Designing a minibinder against formyltetrahydrofolate synthetase

The starting design is a 94-residue helical minibinder that rests mainly its third and fourth helices against formyltetrahydrofolate synthetase from Eggerthella sp., or possibly one domain of it.

Target sequence: MEAKDAKLVLTAALRKMNANTGRKTTLDKAIDSLSSYPAREAIARRDPSAKYSEGLAVAIEMAYNGEAKNKTFARYILDELKGRLSE

Starting design: SFSRQLRILMEVIEEAAEKASPDNREVFEQAIELISPELDKGSSPRVQRKVIRRIVRFFIRRASKNGDDSSSRRANLKLFFFVLIKALERAEKQ

Modelled complex:
């Protein structure tokens, strides 16, 4: 009963991004590249797992604001979410 | 457009609310109340970003409150984010 859906989505997106671009970035760095907000919120709530849910939230915000095209990791996250919605 | 995106989001939320548990239906109804005043405003892009952030943060906070344990909270978060993504897909197909 320990499904970590946010972390799983982000990890899958990261693996695909790293494979396609040849990058070897880490999950924490990739989330930070979207925004400093997820890390700050995880600290403020004293909940490290909040970084993952907030990272997904930022990607979704960027999609609604038309900014996701400018952030490679956000595009991979949104593609991952859309693929999982089709299940 | 921003107004069209929000109208579609409200439609998807209403559809989800019809099938939701009582607790999650309340979340969706409160989300509609948050979104409805923003539909017909001529908002700047800066204001639009703040509105979207407020909506997304509302869902994150309610996912935490409605769960008895970690599994329930993650399932709620998945439901709320998929509502947001479903609305984006619907808007893109129109």
């Amino acid at each position: 009963m320990e499904a970590k859906d946010a972390k799983l989505v982000l990890t899958a997106a990261l693996r695909k991004m790293n494979a396609n671009t040849g990058r070897k970035t880490t999950l924490d760095k990739a989330i930070d590249s979207l925004s400093s907000y997820p890390a700050r919120e995880a600290i403020a709530r004293r909940d490290p797992s909040a970084k993952y849910s907030e990272g997904l939230a930022v990607a979704i915000e960027m999609a609604y604001n038309g900014e996701a095209k400018n952030k490679t990791f956000a595009r991979y996250i949104l593609d991952e979410l859309k693929g999982r919605l089709s299940e | 457009s921003f107004s069209r995106q929000l109208r579609i989001l409200m439609e998807v939320i209403e559809e989800a609310a019809e099938k939701a548990s009582p607790d999650n239906r309340e979340v969706f109804e409160q989300a509609i109340e948050l979104i409805s005043p923003e539909l017909d405003k001529g908002s700047s892009p800066r204001v639009q970003r703040k509105v979207i952030r407020r909506i997304v943060r509302f869902f994150i906070r309610r996912a935490s409150k409605n769960g008895d344990d970690s599994s329930s909270r993650r399932a709620n978060l998945k439901l709320f984010f998929f509502v947001l993504i479903k609305a984006l897909e619907r808007a893109e197909k129109q």

Helix 3 lies across the target's Ala57 and Glu61, with salt bridges to Glu61 and Glu67. Helix 4 covers the target's Leu56, Ile60, Tyr64 and Leu81, while helix 1 touches Tyr64. All structures here are computed, and each effect comes from a model's assessment of the interface, with nothing measured.

Each step mutates the template, the best design so far. Mutations are carried forward only where a new template is named.

Step 1. What does glycine in place of Phe82 do, given that this helix 4 ring packs against the target's Arg84 and Leu85? Prediction: It is expected to help, and the variant becomes the template. Gly82 only grazes target Leu85, but the binder shifts, bringing its Phe2 and Leu9 onto target Tyr64 while giving up some helix 3 contacts. The bulky ring may have obstructed this seating.

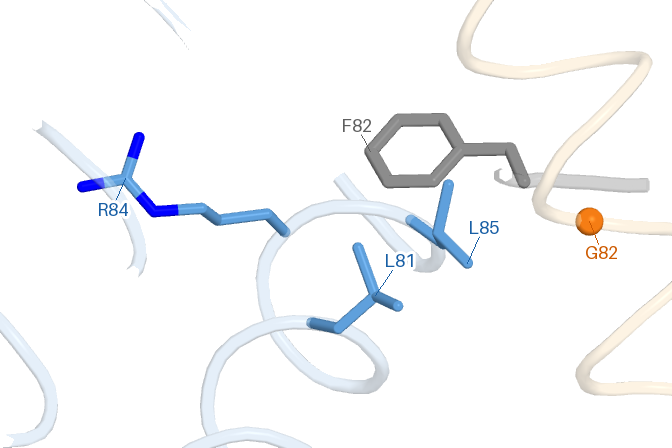
Glycine in place of Phe82 near target Leu81, Arg84 and Leu85, with the old side chain gray, the new residue orange and the target blue. Throughout, dashed lines are the polar contacts of just the one model drawn; a bond that most other predictions lack is treated as absent in the text.

Step 2. Leu88 in helix 4 rests on the target's Ala63 and Tyr64. How does isoleucine fare there? Prediction: This variant is expected to be a much weaker binder. Ile88 keeps both partners, but binder Phe2 leaves target Tyr64 and binder Arg57 loses its hydrogen bond to target Tyr37. Branching nearer the backbone may disturb the fit in this template.

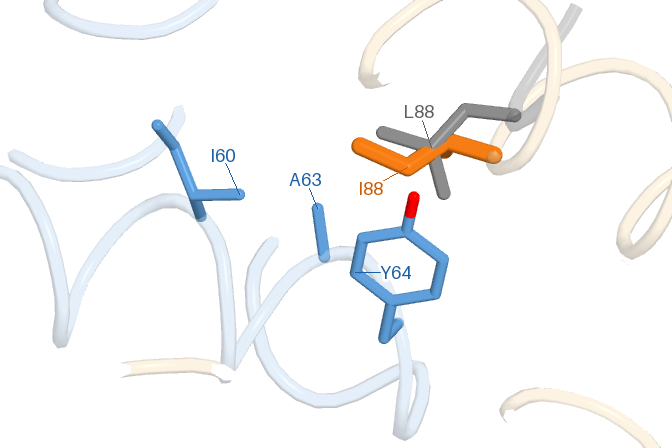
Isoleucine in place of Leu88, beside target Ile60, Ala63 and Tyr64.

Step 3. What about histidine in place of Leu84, which packs on the target's Ile60 and Tyr64 and hydrogen bonds to Tyr64 through its backbone? Prediction: The mutation is expected to hurt badly. His84 still touches both and hydrogen bonds to the tyrosine, but helix 3 loses contacts with target Tyr37, Ile60 and Asn65. Accommodating the polar ring may displace that helix.

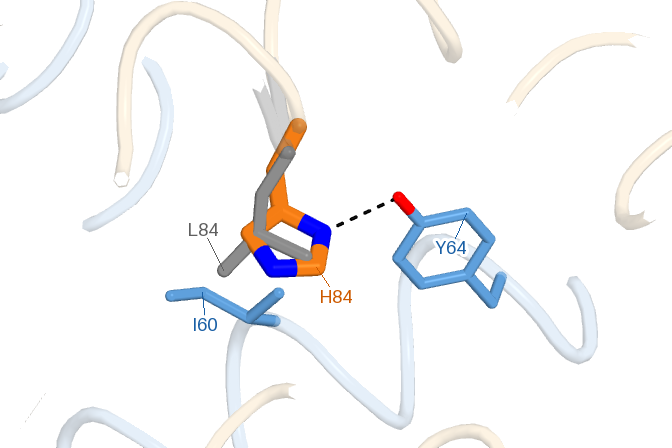
Histidine in place of Leu84, beside target Ile60 and Tyr64.

Step 4. How does the same Leu84, spanning the target's Ile60 and Tyr64, compare with valine? Prediction: Valine is expected to give a far weaker binder. It retains the packing and backbone hydrogen bond with target Tyr64, but seems too short to reach target Ile60.

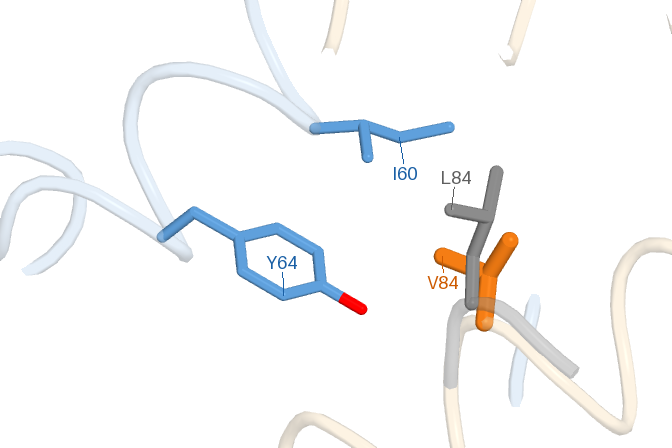
Valine in place of Leu84, with target Ile60 and Tyr64.

Step 5. What follows from proline in place of Gln5, lysine in place of Arg61 and threonine in place of Ala87? Gln5 packs on the target's Tyr64, Ala87 grazes it, and Arg61 has no steady partner. Prediction: Together they are expected to hurt. Pro5 and Thr87 pack on the tyrosine and Lys61 brushes target Glu2, but binder Ile52 and Leu84 both leave target Ile60. Proline may strain helix 1, though no mutation can be singled out.

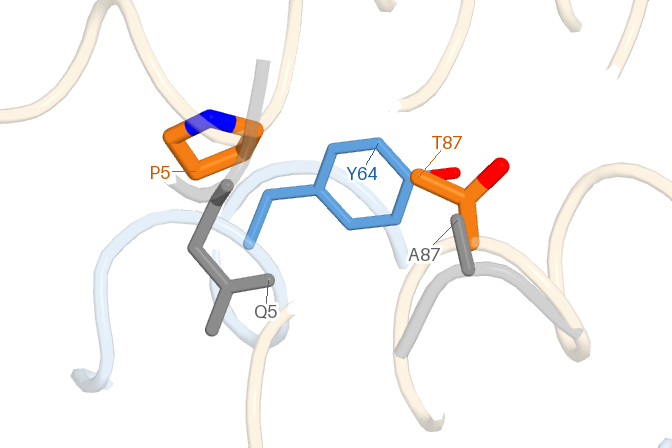
Proline in place of Gln5 and threonine in place of Ala87, around target Tyr64.

Step 6. What comes of tyrosine in place of Arg49, leucine in place of Arg53 and serine in place of Gly82? Both helix 3 arginines form salt bridges with the target's Glu61, and Gly82 skims its Leu85. Prediction: A weaker binder is expected. Tyr49 hydrogen bonds to the backbone of target Tyr64, Leu53 adds packing on target Ala57 and Val58, and Ser82 changes little. These gains probably cannot repay the loss of both salt bridges.

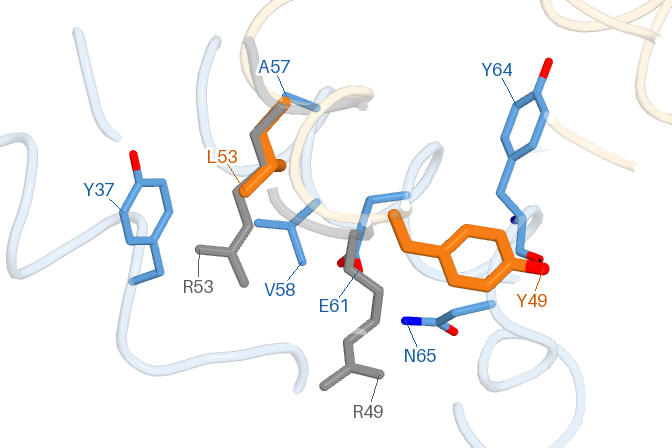
Tyrosine in place of Arg49 and leucine in place of Arg53, with target Tyr37, Ala57, Val58, Glu61, Tyr64 and Asn65.

Step 7. Leu9 in helix 1 leans on the target's Tyr64. What happens with phenylalanine there? Prediction: It is expected to hurt considerably. Although larger, Phe9 hardly meets the tyrosine, suggesting that its rigid ring cannot settle where leucine does.

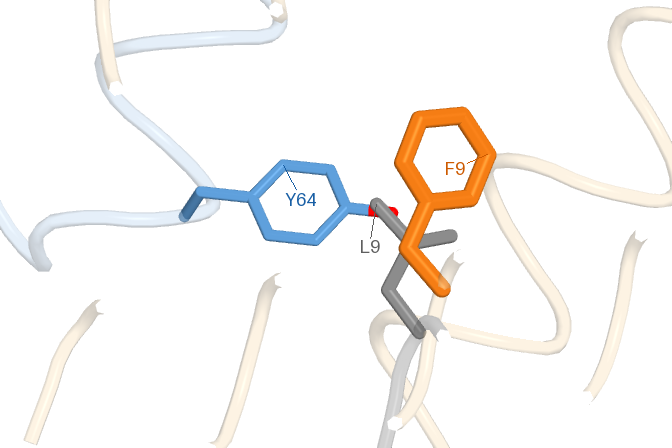
Phenylalanine in place of Leu9, near target Tyr64.

Step 8. What is the effect of methionine in place of Leu34, a helix 2 residue with no steady target contact? Prediction: Binding is expected to stay about the same. Met34 also lies off the interface, where exchanging similar hydrophobic side chains plausibly matters little.

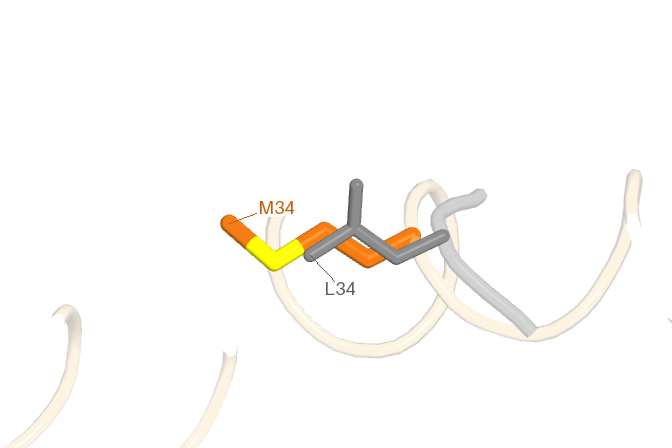
Methionine in place of Leu34, with no target residue close enough to draw.

Step 9. Arg53 packs on the target's Tyr37 and Glu61 and forms a salt bridge with the latter. What does glutamate do in its place? Prediction: The variant is expected to be a much weaker binder. Glu53 puts a negative charge beside target Glu61, probably turning attraction into repulsion. Binder Arg57 takes up a salt bridge to that glutamate, apparently without making up the loss.

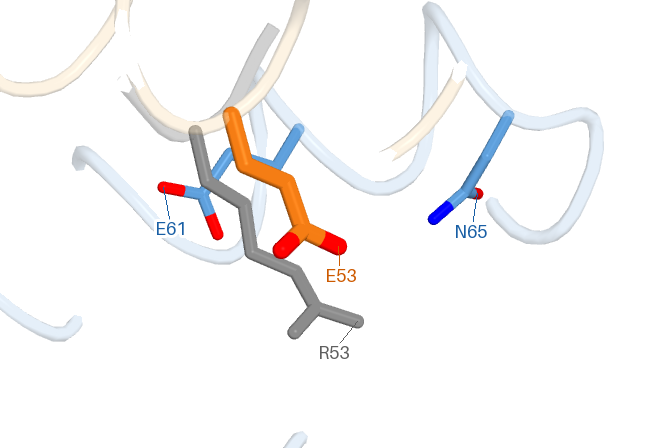
Glutamate in place of Arg53 near target Glu61 and Asn65, with the old binder laid onto the new pose.

Step 10. What about methionine in place of Leu9, against the target's Tyr64? Prediction: This is expected to hurt greatly. Met9 packs on the tyrosine, but binder Phe2 loses it, and binder Lys78 loses a hydrogen bond to the backbone of target Glu87. Taken with step 7, this suggests that leucine's shape matters beyond its hydrophobicity.

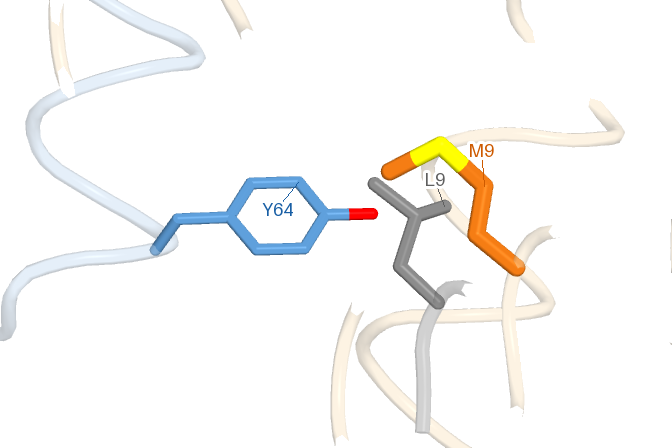
Methionine in place of Leu9, beside target Tyr64.

Step 11. Phe2, in the binder's opening loop, packs on the target's Tyr64 and Asn65. How does histidine compare? Prediction: Histidine is expected to make a weaker binder. It only brushes target Asn65, although binder Gln48 gains hydrogen bonds nearby. The smaller, more polar ring probably covers this patch less well.

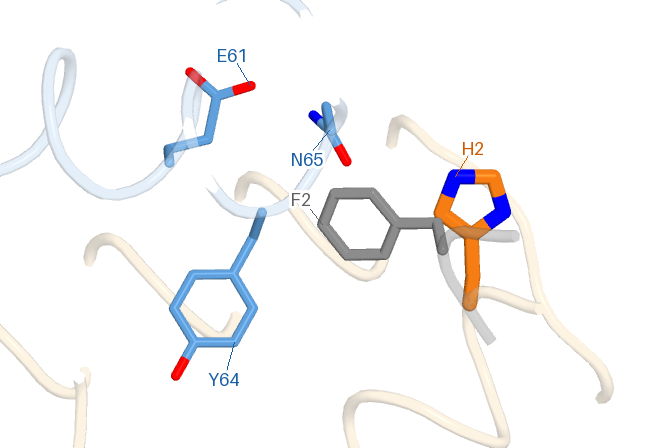
Histidine in place of Phe2, with target Glu61, Tyr64 and Asn65.

Step 12. What changes with leucine in place of Arg49, which touches the target's Asn65 and forms a salt bridge with its Glu61? Prediction: The mutation is expected to hurt. Leu49 keeps only the Asn65 contact, and the missing charge pair is the likely cost.

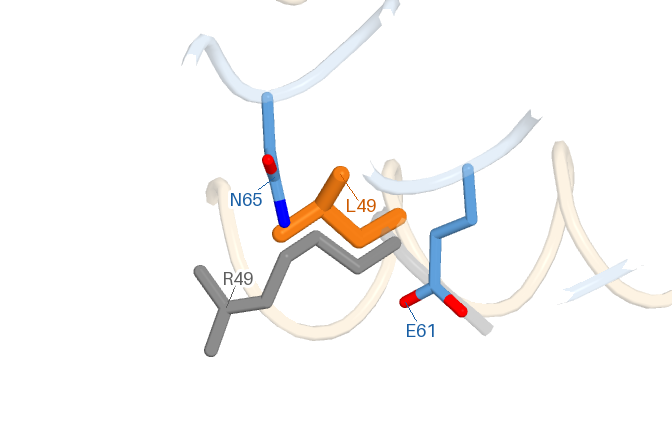
Leucine in place of Arg49, near target Glu61 and Asn65.

Step 13. How does helix 4 fare with histidine in place of Leu84, methionine in place of Ile85 and isoleucine in place of Leu88? Leu84 and Leu88 together cover the target's Ile60, Ala63 and Tyr64, while Ile85 touches its Leu81, Lys82 and Leu85. Prediction: The combination is expected to be a stronger binder and becomes the template. Met85 additionally reaches target Leu78, His84 hydrogen bonds to target Tyr64, and Ile88 keeps leucine's partners. Binder Arg53 also gains packing on target Ala57 and Val58. His84 and Ile88 are each expected to hurt alone, so the three may fit cooperatively; Met85 is never tested separately.

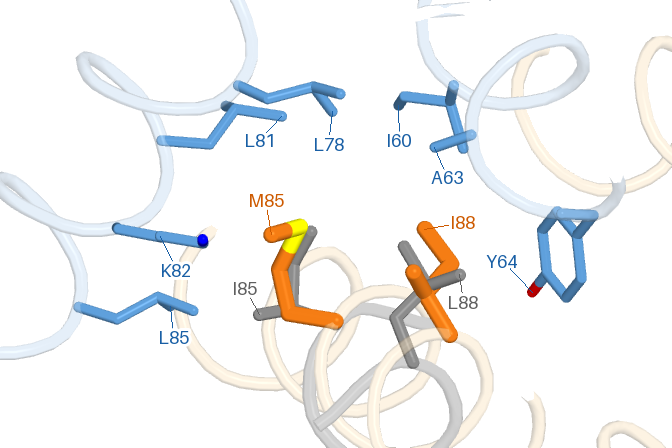
Methionine in place of Ile85 and isoleucine in place of Leu88, with target Ile60, Ala63, Tyr64, Leu78, Leu81, Lys82 and Leu85.

Step 14. What results from aspartate in place of Gly82, leucine in place of Ala87 and isoleucine in place of Glu92? Ala87 now packs on the target's Tyr64, while Gly82 and Glu92 graze its Leu85 and Lys69, respectively. Prediction: The set is expected to hurt severely, and the model cannot place the binder reliably. Crowding at 82 or 87 is possible, but there are no dependable contacts to show it.

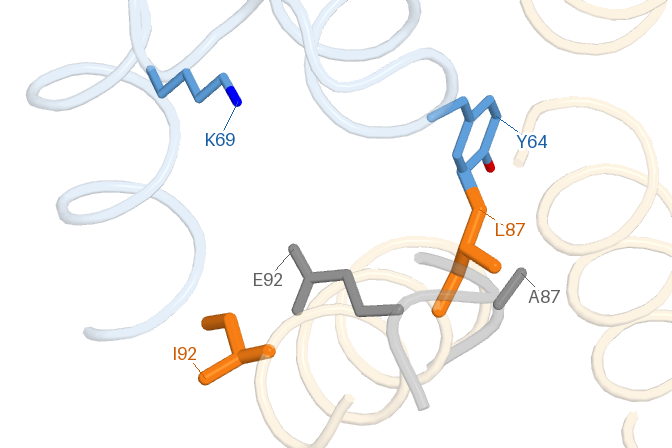
Leucine in place of Ala87 and isoleucine in place of Glu92, with target Tyr64 and Lys69.

Step 15. What if leucine returns in place of Ile88, which sits on the target's Ala63 and Tyr64? Prediction: A far weaker binder is expected. Leu88 has the same partners, but binder Arg53 leaves target Ala57 and Val58, and binder Arg73 loses a salt bridge to target Asp5. The preference in step 2 is reversed, so the favored shape seems to depend on the neighbors at 84 and 85.

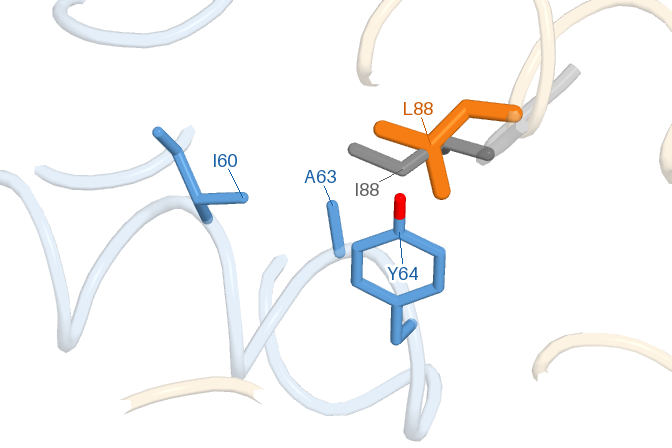
Leucine in place of Ile88, beside target Ile60, Ala63 and Tyr64.

Step 16. What do tryptophan in place of Gln5, asparagine in place of Arg57 and tyrosine in place of Ile88 do together? Gln5 and Ile88 pack on the target's Tyr64, and Arg57 forms a salt bridge with its Glu54, close to its positive Arg45. Prediction: They are expected to hurt heavily, leaving the binding arrangement uncertain. Two large rings might crowd the tyrosine while asparagine gives up the charge pair, but these effects cannot be separated.

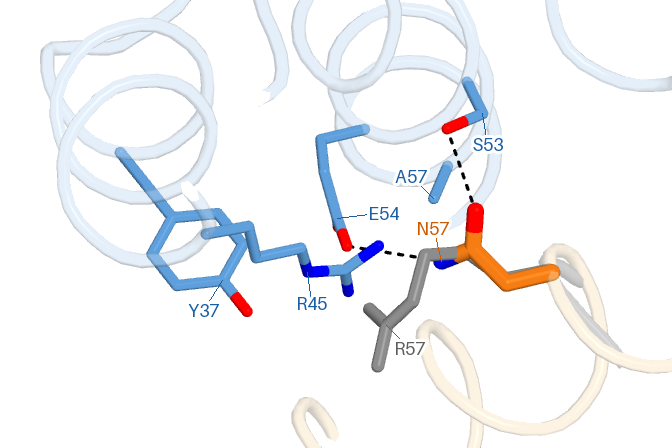
Asparagine in place of Arg57, with target Tyr37, Arg45, Ser53, Glu54 and Ala57.

Step 17. What about histidine in place of Arg49, glycine in place of Phe81 and aspartate in place of Ala87? Arg49 now pairs with the target's Glu61 and Glu67, Phe81 packs on its Leu56 and Leu81, and Ala87 on its Tyr64. Prediction: This variant is expected to be a much weaker binder, and no trustworthy complex emerges. Lost charge pairing, a cavity at 81 and an acid against the tyrosine could all contribute.

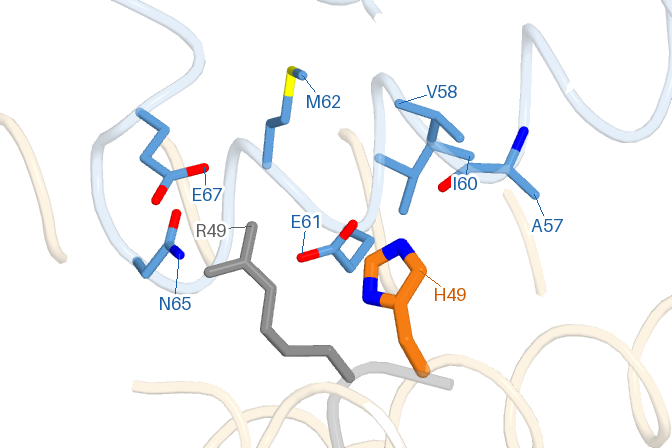
Histidine in place of Arg49 near target Ala57, Val58, Ile60, Glu61, Met62, Asn65 and Glu67, with the variant laid onto the earlier design's pose.

Step 18. The binder's own Ile60, in helix 3, touches the target's Glu2 and Leu56. What does leucine do there? Prediction: Leucine is expected to help, and this variant becomes the template. It keeps both contacts, while binder Arg57 gains target Ser53 and binder Phe81 gains target Val9. Moving the branch away from the backbone may let these neighbors settle closer.

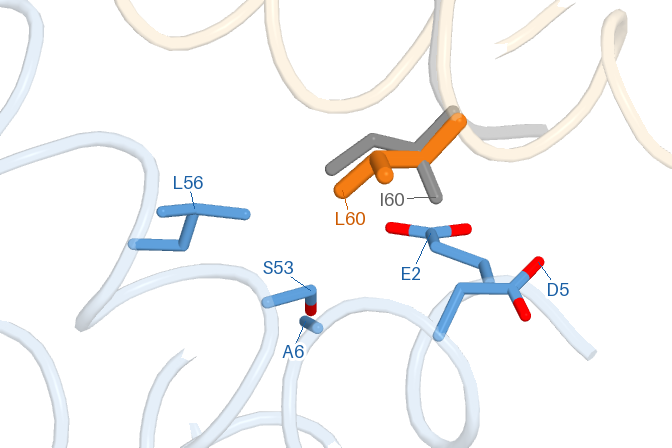
Leucine in place of binder Ile60, with target Glu2, Asp5, Ala6, Ser53 and Leu56.

Step 19. How does phenylalanine fare in place of Arg49, the partner of the target's Glu61 and Glu67? Prediction: It is expected to hurt sharply. Phe49 packs on target Glu61, Tyr64 and Asn65 but cannot form salt bridges. Binder Phe2 loses its hold on the last two, so the rings may also compete for one patch.

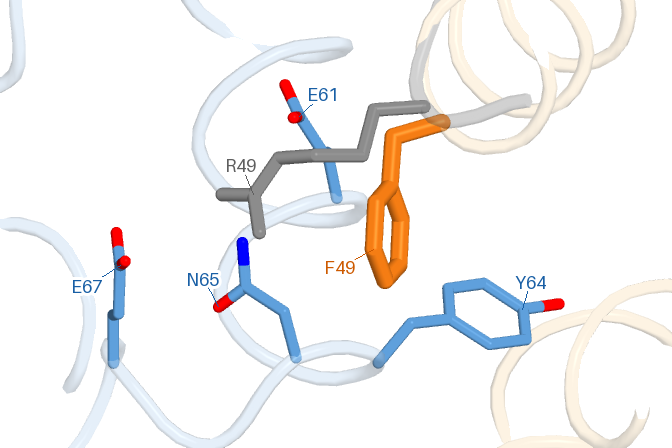
Phenylalanine in place of Arg49, with target Glu61, Tyr64, Asn65 and Glu67.

The best design overall comes from step 18 and carries Leu60, Gly82, His84, Met85 and Ile88. It has a confidently modelled interface and is expected to be a much stronger binder than the starting design.

Final design: SFSRQLRILMEVIEEAAEKASPDNREVFEQAIELISPELDKGSSPRVQRKVIRRIVRFFLRRASKNGDDSSSRRANLKLFFGVHMKAIERAEKQ

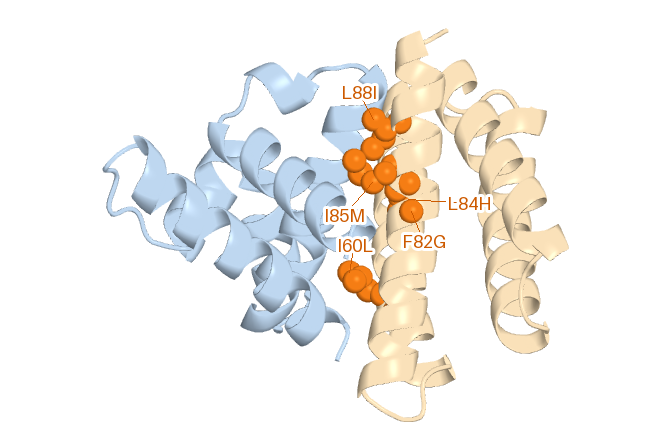
The final complex, with the target pale blue, the binder pale orange and side chains that differ from the start as orange spheres.

What does this target want from a binder? The predictions favor closely fitted packing around target Tyr64, from binder Phe2, Leu9, Ala87 and Ile88, with a hydrogen bond from His84. Binder Leu60, Phe81 and Met85 supply hydrophobic cover for the surface formed by target Val9, Leu56, Leu78, Leu81 and Leu85, and glycine is preferred to phenylalanine at binder position 82. His84 and Ile88 are favored as a set with Met85.

The predictions also favor positive side chains facing the target's acids, especially binder Arg49 and Arg53 at target Glu61, with Arg49 also reaching Glu67. Binder Arg57, Arg61 and Arg73 pair with target Glu54, Glu2 and Asp5 in the final model, though none is tested alone. The predictions argue against an acid at binder position 53, a hydrophobic replacement for Arg49, phenylalanine or methionine at 9, histidine at 2, and changing 84 or 88 without regard to their neighbors.